Target, shikimate kinase from Eubacteriales: MKQKPKNIILCGFMGSGKTTVGRRLAQKAHMEFIDMDDYIEQREGRTITDIFAQDGEETFRRMETDAARELAGRRGLVIAAGGGTLLRAQNVKIFRKSGVTVLLDTPIGFIQERLKNDTARPLLQKPNRKKVVADLYRKRLPAYCAAADVIVDGSGGADRVAGRVLEQVKRLG

Starting design, a 66-residue minibinder: GPPRLIEMPGFTVLKVDPEITVVIDDGIGYIFRDGEPEEVIDLRDPRLAREFREEVRRYVREALAQ

Here is the predicted structure of the unmutated complex.
């Protein structure tokens, strides 16, 4: 039987394009796409918002780690990691054994525009939203850099960015 | 593998070896070991910047000696 390719894990800030790029990348590479937050919600039968409210953040982070272990045991996946998933070194280690982690370096201006009308995230419903997003983006960037094996320019259309990801992953071997 | 320098608009990353990553962003230097922040140094202080550079050179020399 033909062996499935190693996993590709997309890392990046909220609004960086992980899901849209991930879907296009999976199509181009003939791999299966999984959004980690969707995966956890389907397993739990609850939204992440409800999990936080009912069970707390640390319970959700344990669910992320469990999901990471399950997915890392498979091959041939493009995984869009949640914005907090790869801030924990344990999860980075889990994914590194079965795949390549790619940071989408999406300019803050694109992120701000994509999040402009977001009504789902409570932190984005404040009048100082632009500053809150920028501060969090800068705070998280070093940890994302540490988690990633490669860093790809995330600007432009999802198809072009997916092509960049595929090229960089191929160069690693 | 050998250390890899990644220069991006606005920040620089040095993948020294599988354990050590150095990040320079907005005048702050970071050294990560196994994904955990080990050091966070304000590089706008010249004394701290010199110490940071010497430490990074030591990690690089160790990685190249492997």
């Amino acid at each position: 039987m033909k062996q499935k390719p190693k996993n590709i894990i997309l890392c990046g800030f909220m609004g960086s394009g992980k899901t849209t790029v991930g879907r296009r990348l999976a199509q181009k590479a003939h791999m299966e796409f999984i959004d980690m937050d969707d995966y956890i919600e389907q397993r739990e039968g609850r939204t992440i918002t409800d999990i936080f409210a009912q069970d707390g953040e640390e319970t959700f982070r344990r669910m992320e780690t469990d999901a990471a272990r399950e997915l890392a045991g498979r091959r041939g996946l493009v995984i869009a990691a949640g914005g907090g998933t790869l801030l924990r070194a344990q999860n980075v280690k889990i994914f590194r054994k079965s795949g390549v982690t790619v940071l989408l370096d999406t300019p803050i201006g694109f992120i701000q525009e994509r999040l402009k009308n977001d009504t789902a995230r409570p932190l984005l419903q404040k009048p100082n939203r632009k500053k809150v997003v920028a501060d969090l983006y800068r705070k998280r960037l070093p940890a994302y850099c540490a988690a990633a094996d490669v860093i790809v320019d995330g600007s432009g259309g999802a198809d072009r960015v997916a092509g960049r990801v595929l090229e960089q992953v191929k160069r690693l071997g | 593998g050998p250390p890899r320098l990644i220069e991006m608009p606005g920040f620089t990353v040095l993948k020294v070896d599988p354990e050590i990553t150095v990040v320079i962003d907005d005048g702050i230097g970071y050294i990560f070991r196994d994904g955990e922040p080990e050091e966070v140094i304000d590089l706008r202080d010249p004394r701290l910047a010199r110490e940071f550079r010497e430490e990074v050179r030591r990690y690089v020399r160790e990685a190249l000696a492997q």

The site centres on a helical stretch of the target that presents R138, L141, P142, A143, C145 and A146, a mostly nonpolar surface. The loop residues A148 and D149 lead from there to a strand region bearing I151 and the acidic D105 and D153. Another helical segment, from A89 to R96, borders the site.

The binder faces this surface with its strands. Strand 1 supplies R4, I6 and M8, strand 2 supplies F11, V13 and K15, and strand 3 supplies T21, V23 and D25. Y30 and F32 follow on strand 4, and E36 on strand 5. Each mutant below is built on, and compared with, the best design so far, called the parent. All structures and effects on binding are computed, not measured.

The first mutant has R to N at position 4, and it is predicted to bind much more weakly than the parent. In the parent, R4 reaches from strand 1 to hydrogen bond with the backbone of target D149. N4 makes no lasting contact with the target. Asparagine can also donate hydrogen bonds, but it is probably too short to span this gap. R4 stays.

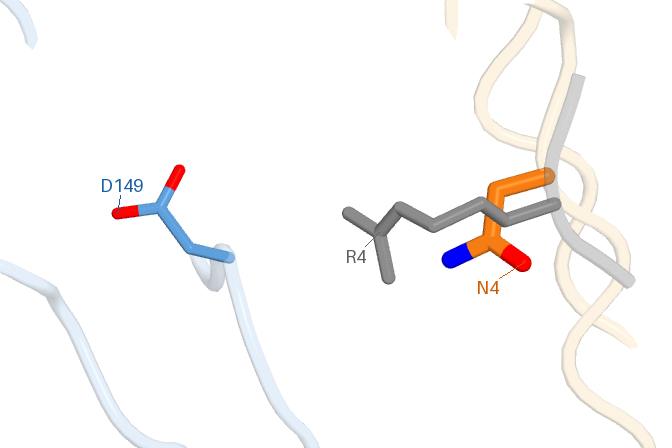
R to N at binder position 4 beside target D149, with the old side chain in gray, the new one in orange and the target in blue. Throughout, dashed lines are the polar contacts of just the one model drawn; a bond that most other predictions lack is treated as absent in the text.

By the model's reckoning, the mutant with F to Y at position 11 is a stronger binder than the parent. F11, on strand 2, rests against target D105, L141 and C145. Y11 preserves that packing and adds a hydrogen bond to D105. The likely advantage is that the ring still covers the nonpolar patch while its hydroxyl gives the neighbouring carboxylate a partner. This mutant becomes the parent.

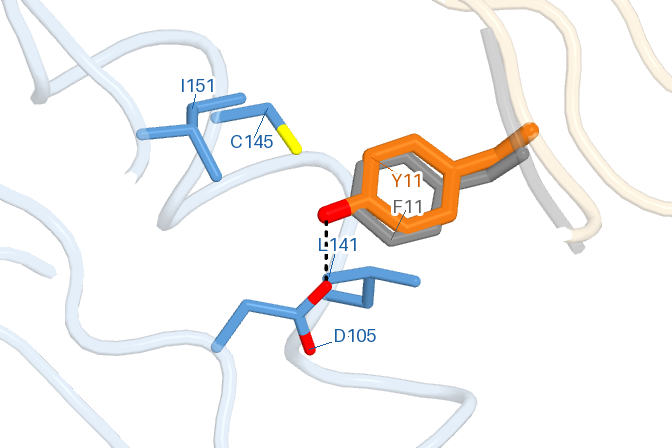
F to Y at binder position 11, with target D105, L141, C145 and I151.

With D to P at position 25, predicted binding goes down. D25, on strand 3, forms a salt bridge with target R138, whereas P25 only grazes target P142. Binder V23 picks up a contact with target C145, which evidently does not compensate. The lost charge pair may contribute, and so may proline itself, which lacks a backbone NH and often fits poorly in a strand. The change is dropped.

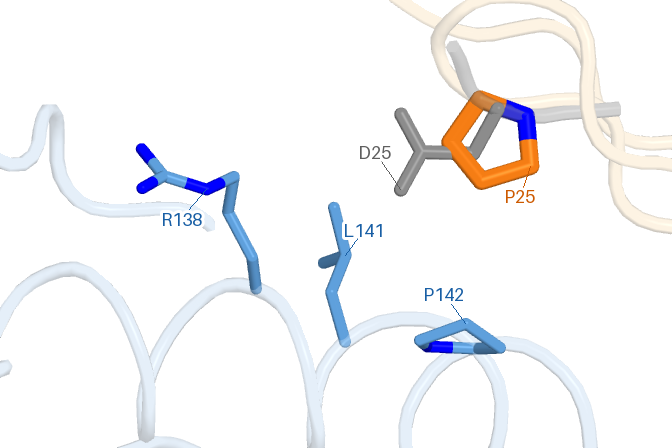
D to P at binder position 25, with target R138, L141 and P142.

Y to L at position 11 is expected to give a far poorer binder than the parent. L11 still touches target C145, but the packing against D105 and L141 is gone, along with the hydrogen bond to D105. Binder K15 also ends up near target R96, another positive charge. Hydrophobicity alone seems insufficient here, since leucine lacks the reach and flat surface of the ring. The parent keeps Y11.

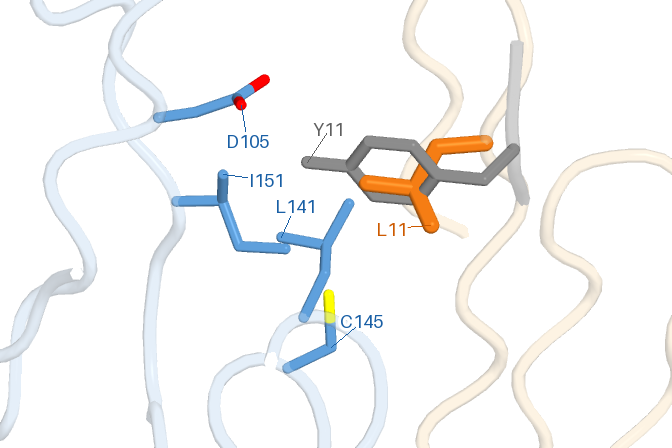
Y to L at binder position 11, with target D105, L141, C145 and I151.

Next to the parent, the mutant with Y to W at position 11 is predicted to bind the target far worse. The model cannot place this binder reliably, so there are no new contacts to set against those of Y11. One possibility is that the wider indole does not fit the space among target D105, L141 and C145 that accepts a six-membered ring. Y11 is retained.

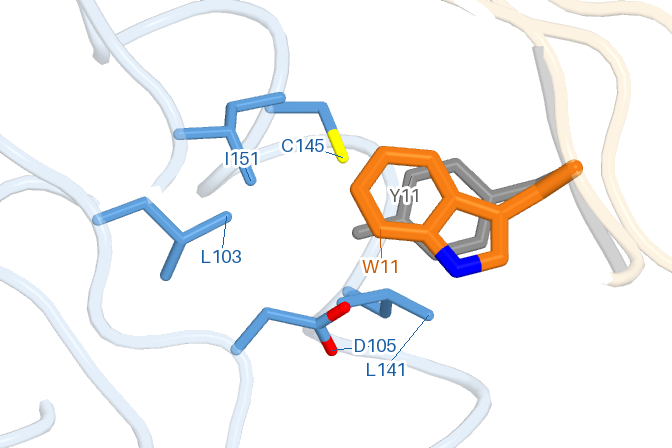
Y to W at binder position 11, with target L103, D105, L141, C145 and I151.

The next mutant carries M to I at position 8, and its computed binding is much weaker than the parent's. M8, on strand 1, lies against both target D105 and I151, while I8 reaches only I151. Isoleucine is shorter and branches close to the backbone, so it probably cannot extend toward D105 as the flexible methionine does. The change is not kept.

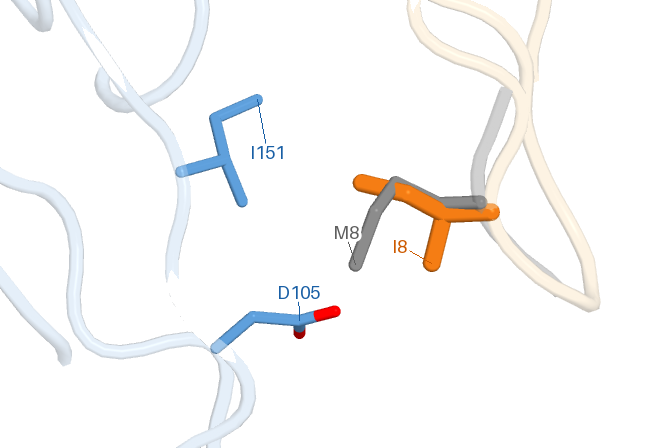
M to I at binder position 8, with target D105 and I151.

As the model sees it, K to R at position 15 makes a much weaker binder than the parent. K15, on strand 2, hydrogen bonds to the backbone of target C145, A146 and A148, where the helix gives way to a loop. R15 keeps only the bond to A146, gains a salt bridge with target D149 and sits near the like charge of target R96. Elsewhere, binder M8, V13 and D34 lose their packing against target D105, I151 and K93, respectively. Lysine's compact ammonium group appears to suit the carbonyls at this helix end in a way that the broad guanidinium does not. K15 stays.

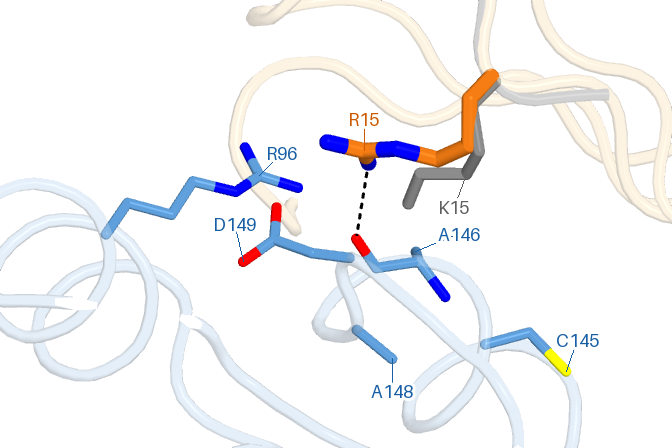
K to R at binder position 15, with target R96, C145, A146, A148 and D149.

With Y to M at position 30, modelled binding falls sharply. Y30, on strand 4, sits against target P142, and so does M30, so the contacts alone do not explain the drop. Aromatic rings often stack well on proline, and a flexible methionine may be a poor substitute for that flat face. The parent keeps Y30.

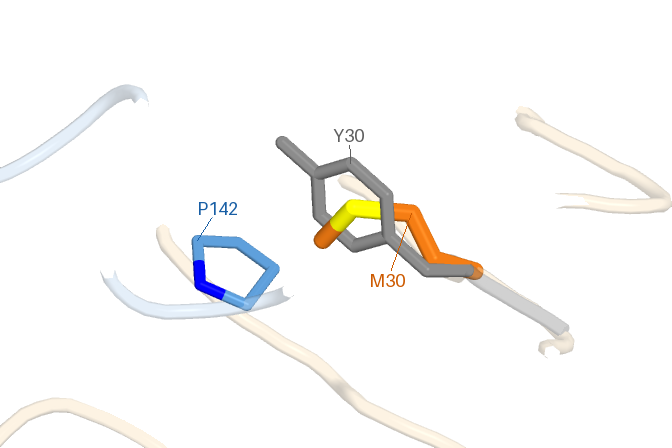
Y to M at binder position 30, with target P142.

R to K at position 4 together with V to H at position 13 is expected to give a far poorer binder than the parent. In the parent, R4 bonds to the backbone of target D149, and V13 nestles against target C145 and I151. No dependable arrangement of the complex emerges for the mutant. Lysine has less reach than arginine, and histidine brings a larger, polar ring to a nonpolar spot, so either change or both could be responsible. Neither is carried forward.

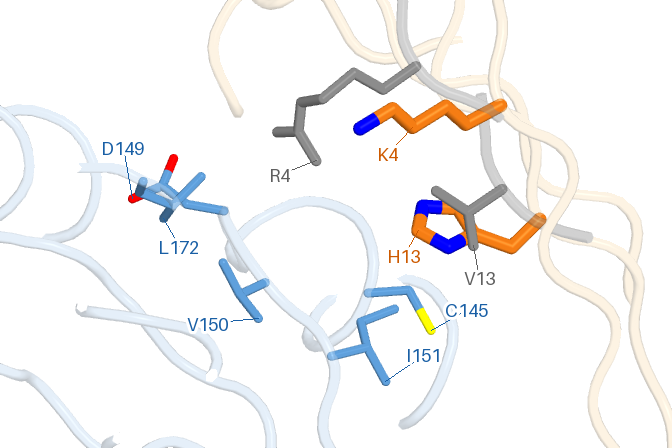
R to K at binder position 4 and V to H at position 13, with target C145, D149, V150, I151 and L172.

Compared with the parent, the mutant with D to E at position 25 binds the target worse in the prediction. The charge is unchanged, yet the salt bridge with target R138 is lost, and E25 only brushes R138 and L141. The extra methylene may carry the carboxylate out of position while adding a flexible charged group with no firm partner. The change is dropped.

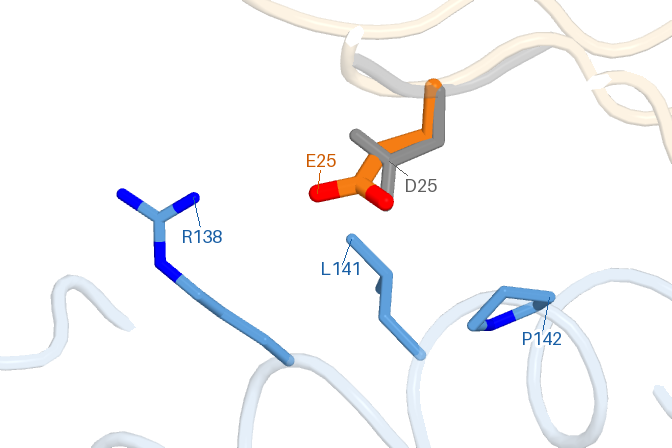
D to E at binder position 25, with target R138, L141 and P142.

The next mutant has G to Y at position 35, and it is predicted to bind more strongly than the parent. G35 lies in the loop between strands 4 and 5 and hardly meets target A89. Y35 packs against target A89, V92, K93, R96 and A146, and hydrogen bonds to R96. Binder P18 gives up a backbone hydrogen bond to R96, and binder D34 no longer rests on K93. The trade probably pays because the ring covers surface spanning both helical segments, where glycine has no side chain to offer. This mutant becomes the parent.

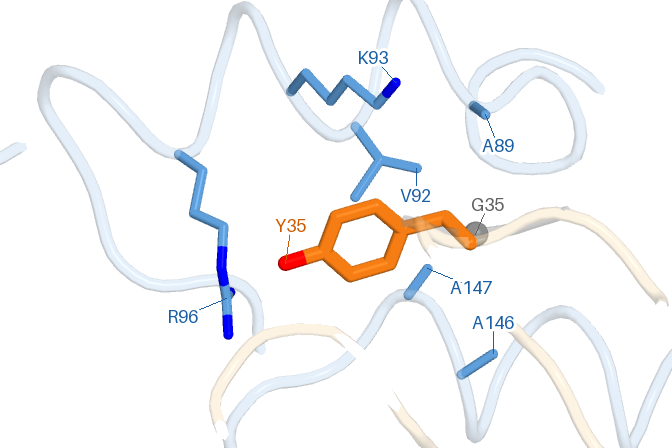
G to Y at binder position 35, with target A89, V92, K93, R96, A146 and A147.

By the model's reckoning, M to R at position 8 combined with D to A at position 25 yields a stronger binder than the parent. Where M8 simply packs against target D105 and I151, R8 forms a salt bridge with D105, keeps I151 and also reaches target D153. A25 loses the salt bridge with target R138 and has no consistent contact of its own. Arginine plausibly suits a nonpolar residue flanked by acids, but neither change is tested alone, so the gain belongs to the pair. Both are carried forward in the new parent.

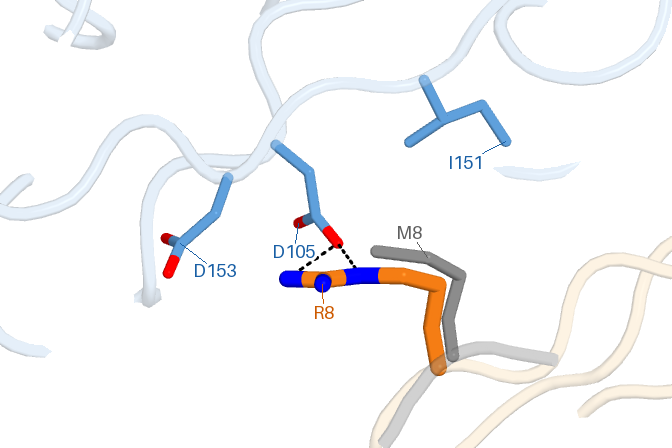
M to R at binder position 8, with target D105, I151 and D153.

With T to F at position 21 and E to F at position 36, predicted binding drops steeply. F21, on strand 3, touches target A146 just as T21 does, so its extra bulk finds no new partner. F36, on strand 5, loses the contact that E36 makes with target A89. Binder D34 gains packing and a salt bridge with target K93, without rescuing the mutant. Crowding at 21 and an unpartnered ring at 36 are both possible causes and cannot be separated here. Both changes are dropped.

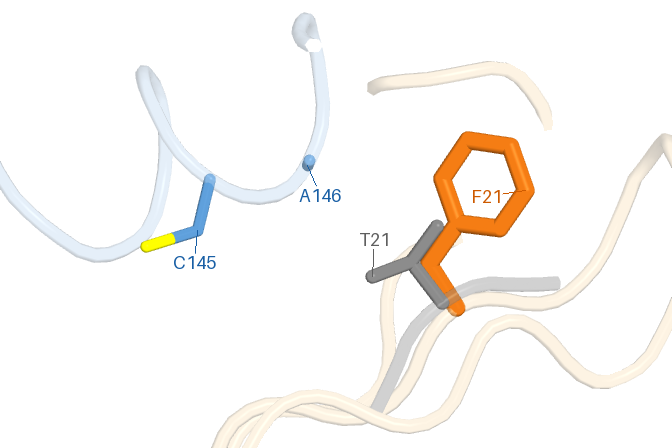
T to F at binder position 21, with target C145 and A146.

R to Y at position 8 is expected to make a much poorer binder than the parent. Y8 lies against target I151 and hydrogen bonds to its backbone, but the salt bridge with target D105 and the contact with D153 disappear. Binder I6 also loses its hold on I151. As with isoleucine at this position, the drop coincides with losing D105, which suggests that reaching this aspartate matters. R8 stays.

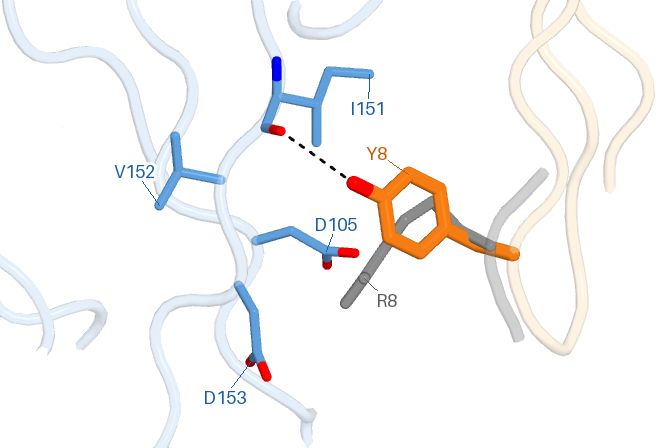
R to Y at binder position 8, with target D105, I151, V152 and D153.

Next to the parent, the mutant with E to Q at position 36 is predicted to bind about equally well. Q36 rests on target A89 as E36 does, and binder D34 gains a salt bridge with target K93. The two side chains are similar in shape, and the contact with alanine appears not to need a negative charge. The parent keeps E36.

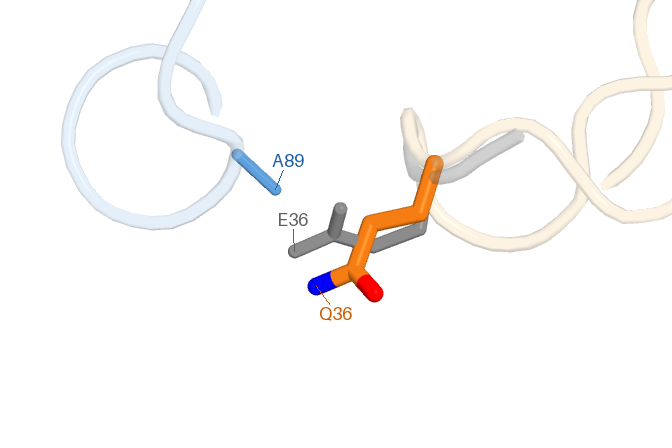
E to Q at binder position 36, with target A89.

A mutant with D to M at position 34 is computed to bind about as strongly as the parent. D34, in the loop beside Y35, only skims target A89 and K93. M34 packs against K93, but binder Y35 loses its contact with target A146. The gain and the loss may roughly cancel. The parent keeps D34.

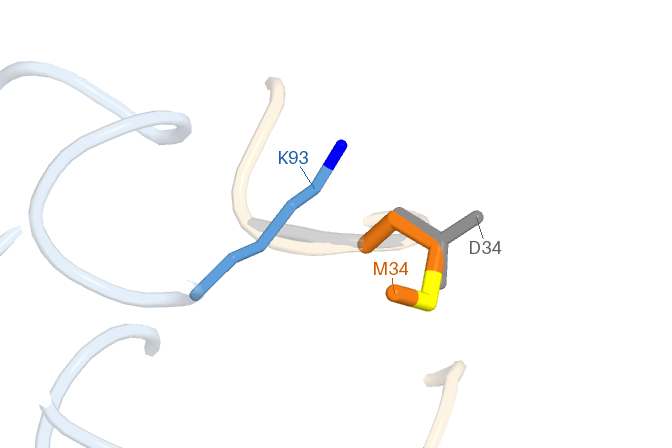
D to M at binder position 34, with target K93.

The best design overall carries M to R at position 8, F to Y at position 11, D to A at position 25 and G to Y at position 35. It is predicted to bind far better than the starting design, and its interface is modelled with confidence.

Its sequence: GPPRLIERPGYTVLKVDPEITVVIADGIGYIFRDYEPEEVIDLRDPRLAREFREEVRRYVREALAQ

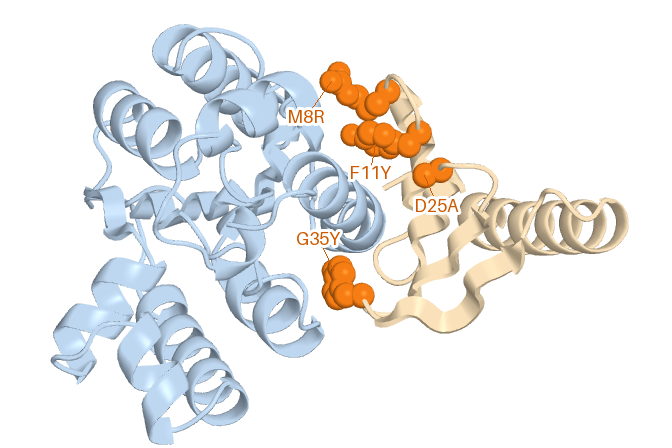
The whole final complex, with the target in pale blue, the binder in pale orange and the side chains that differ from the start as orange spheres.

For this target, the predictions favor a binder that covers the nonpolar surface around P142, C145, A146 and I151 and meets the polar groups at its edges. Tyrosine does both jobs at binder position 11, where it bonds to target D105, and at position 35, where it bonds to target R96. Position 8 does best with a long, flexible side chain that reaches D105, with arginine favored in combination with alanine at 25. That pairing also shows that the salt bridge to target R138 is not indispensable. Binder R4 and K15 are preferred for their hydrogen bonds to the target backbone, and Y30 for its packing against P142. Binder I6, V13, T21, V23 and F32 complete the packed surface, though none is changed on its own.

The predictions disfavor asparagine at binder position 4, isoleucine or tyrosine at 8, leucine or tryptophan at 11, proline at 25 and methionine at 30. They also disfavor lysine at 4 paired with histidine at 13, and phenylalanine at both 21 and 36. Methionine at 34 and glutamine at 36 are tolerated without a clear gain. Keeping the charge is no safeguard, as arginine at 15 and glutamate at 25 show, so side chains at this site are best chosen for reach and shape as well.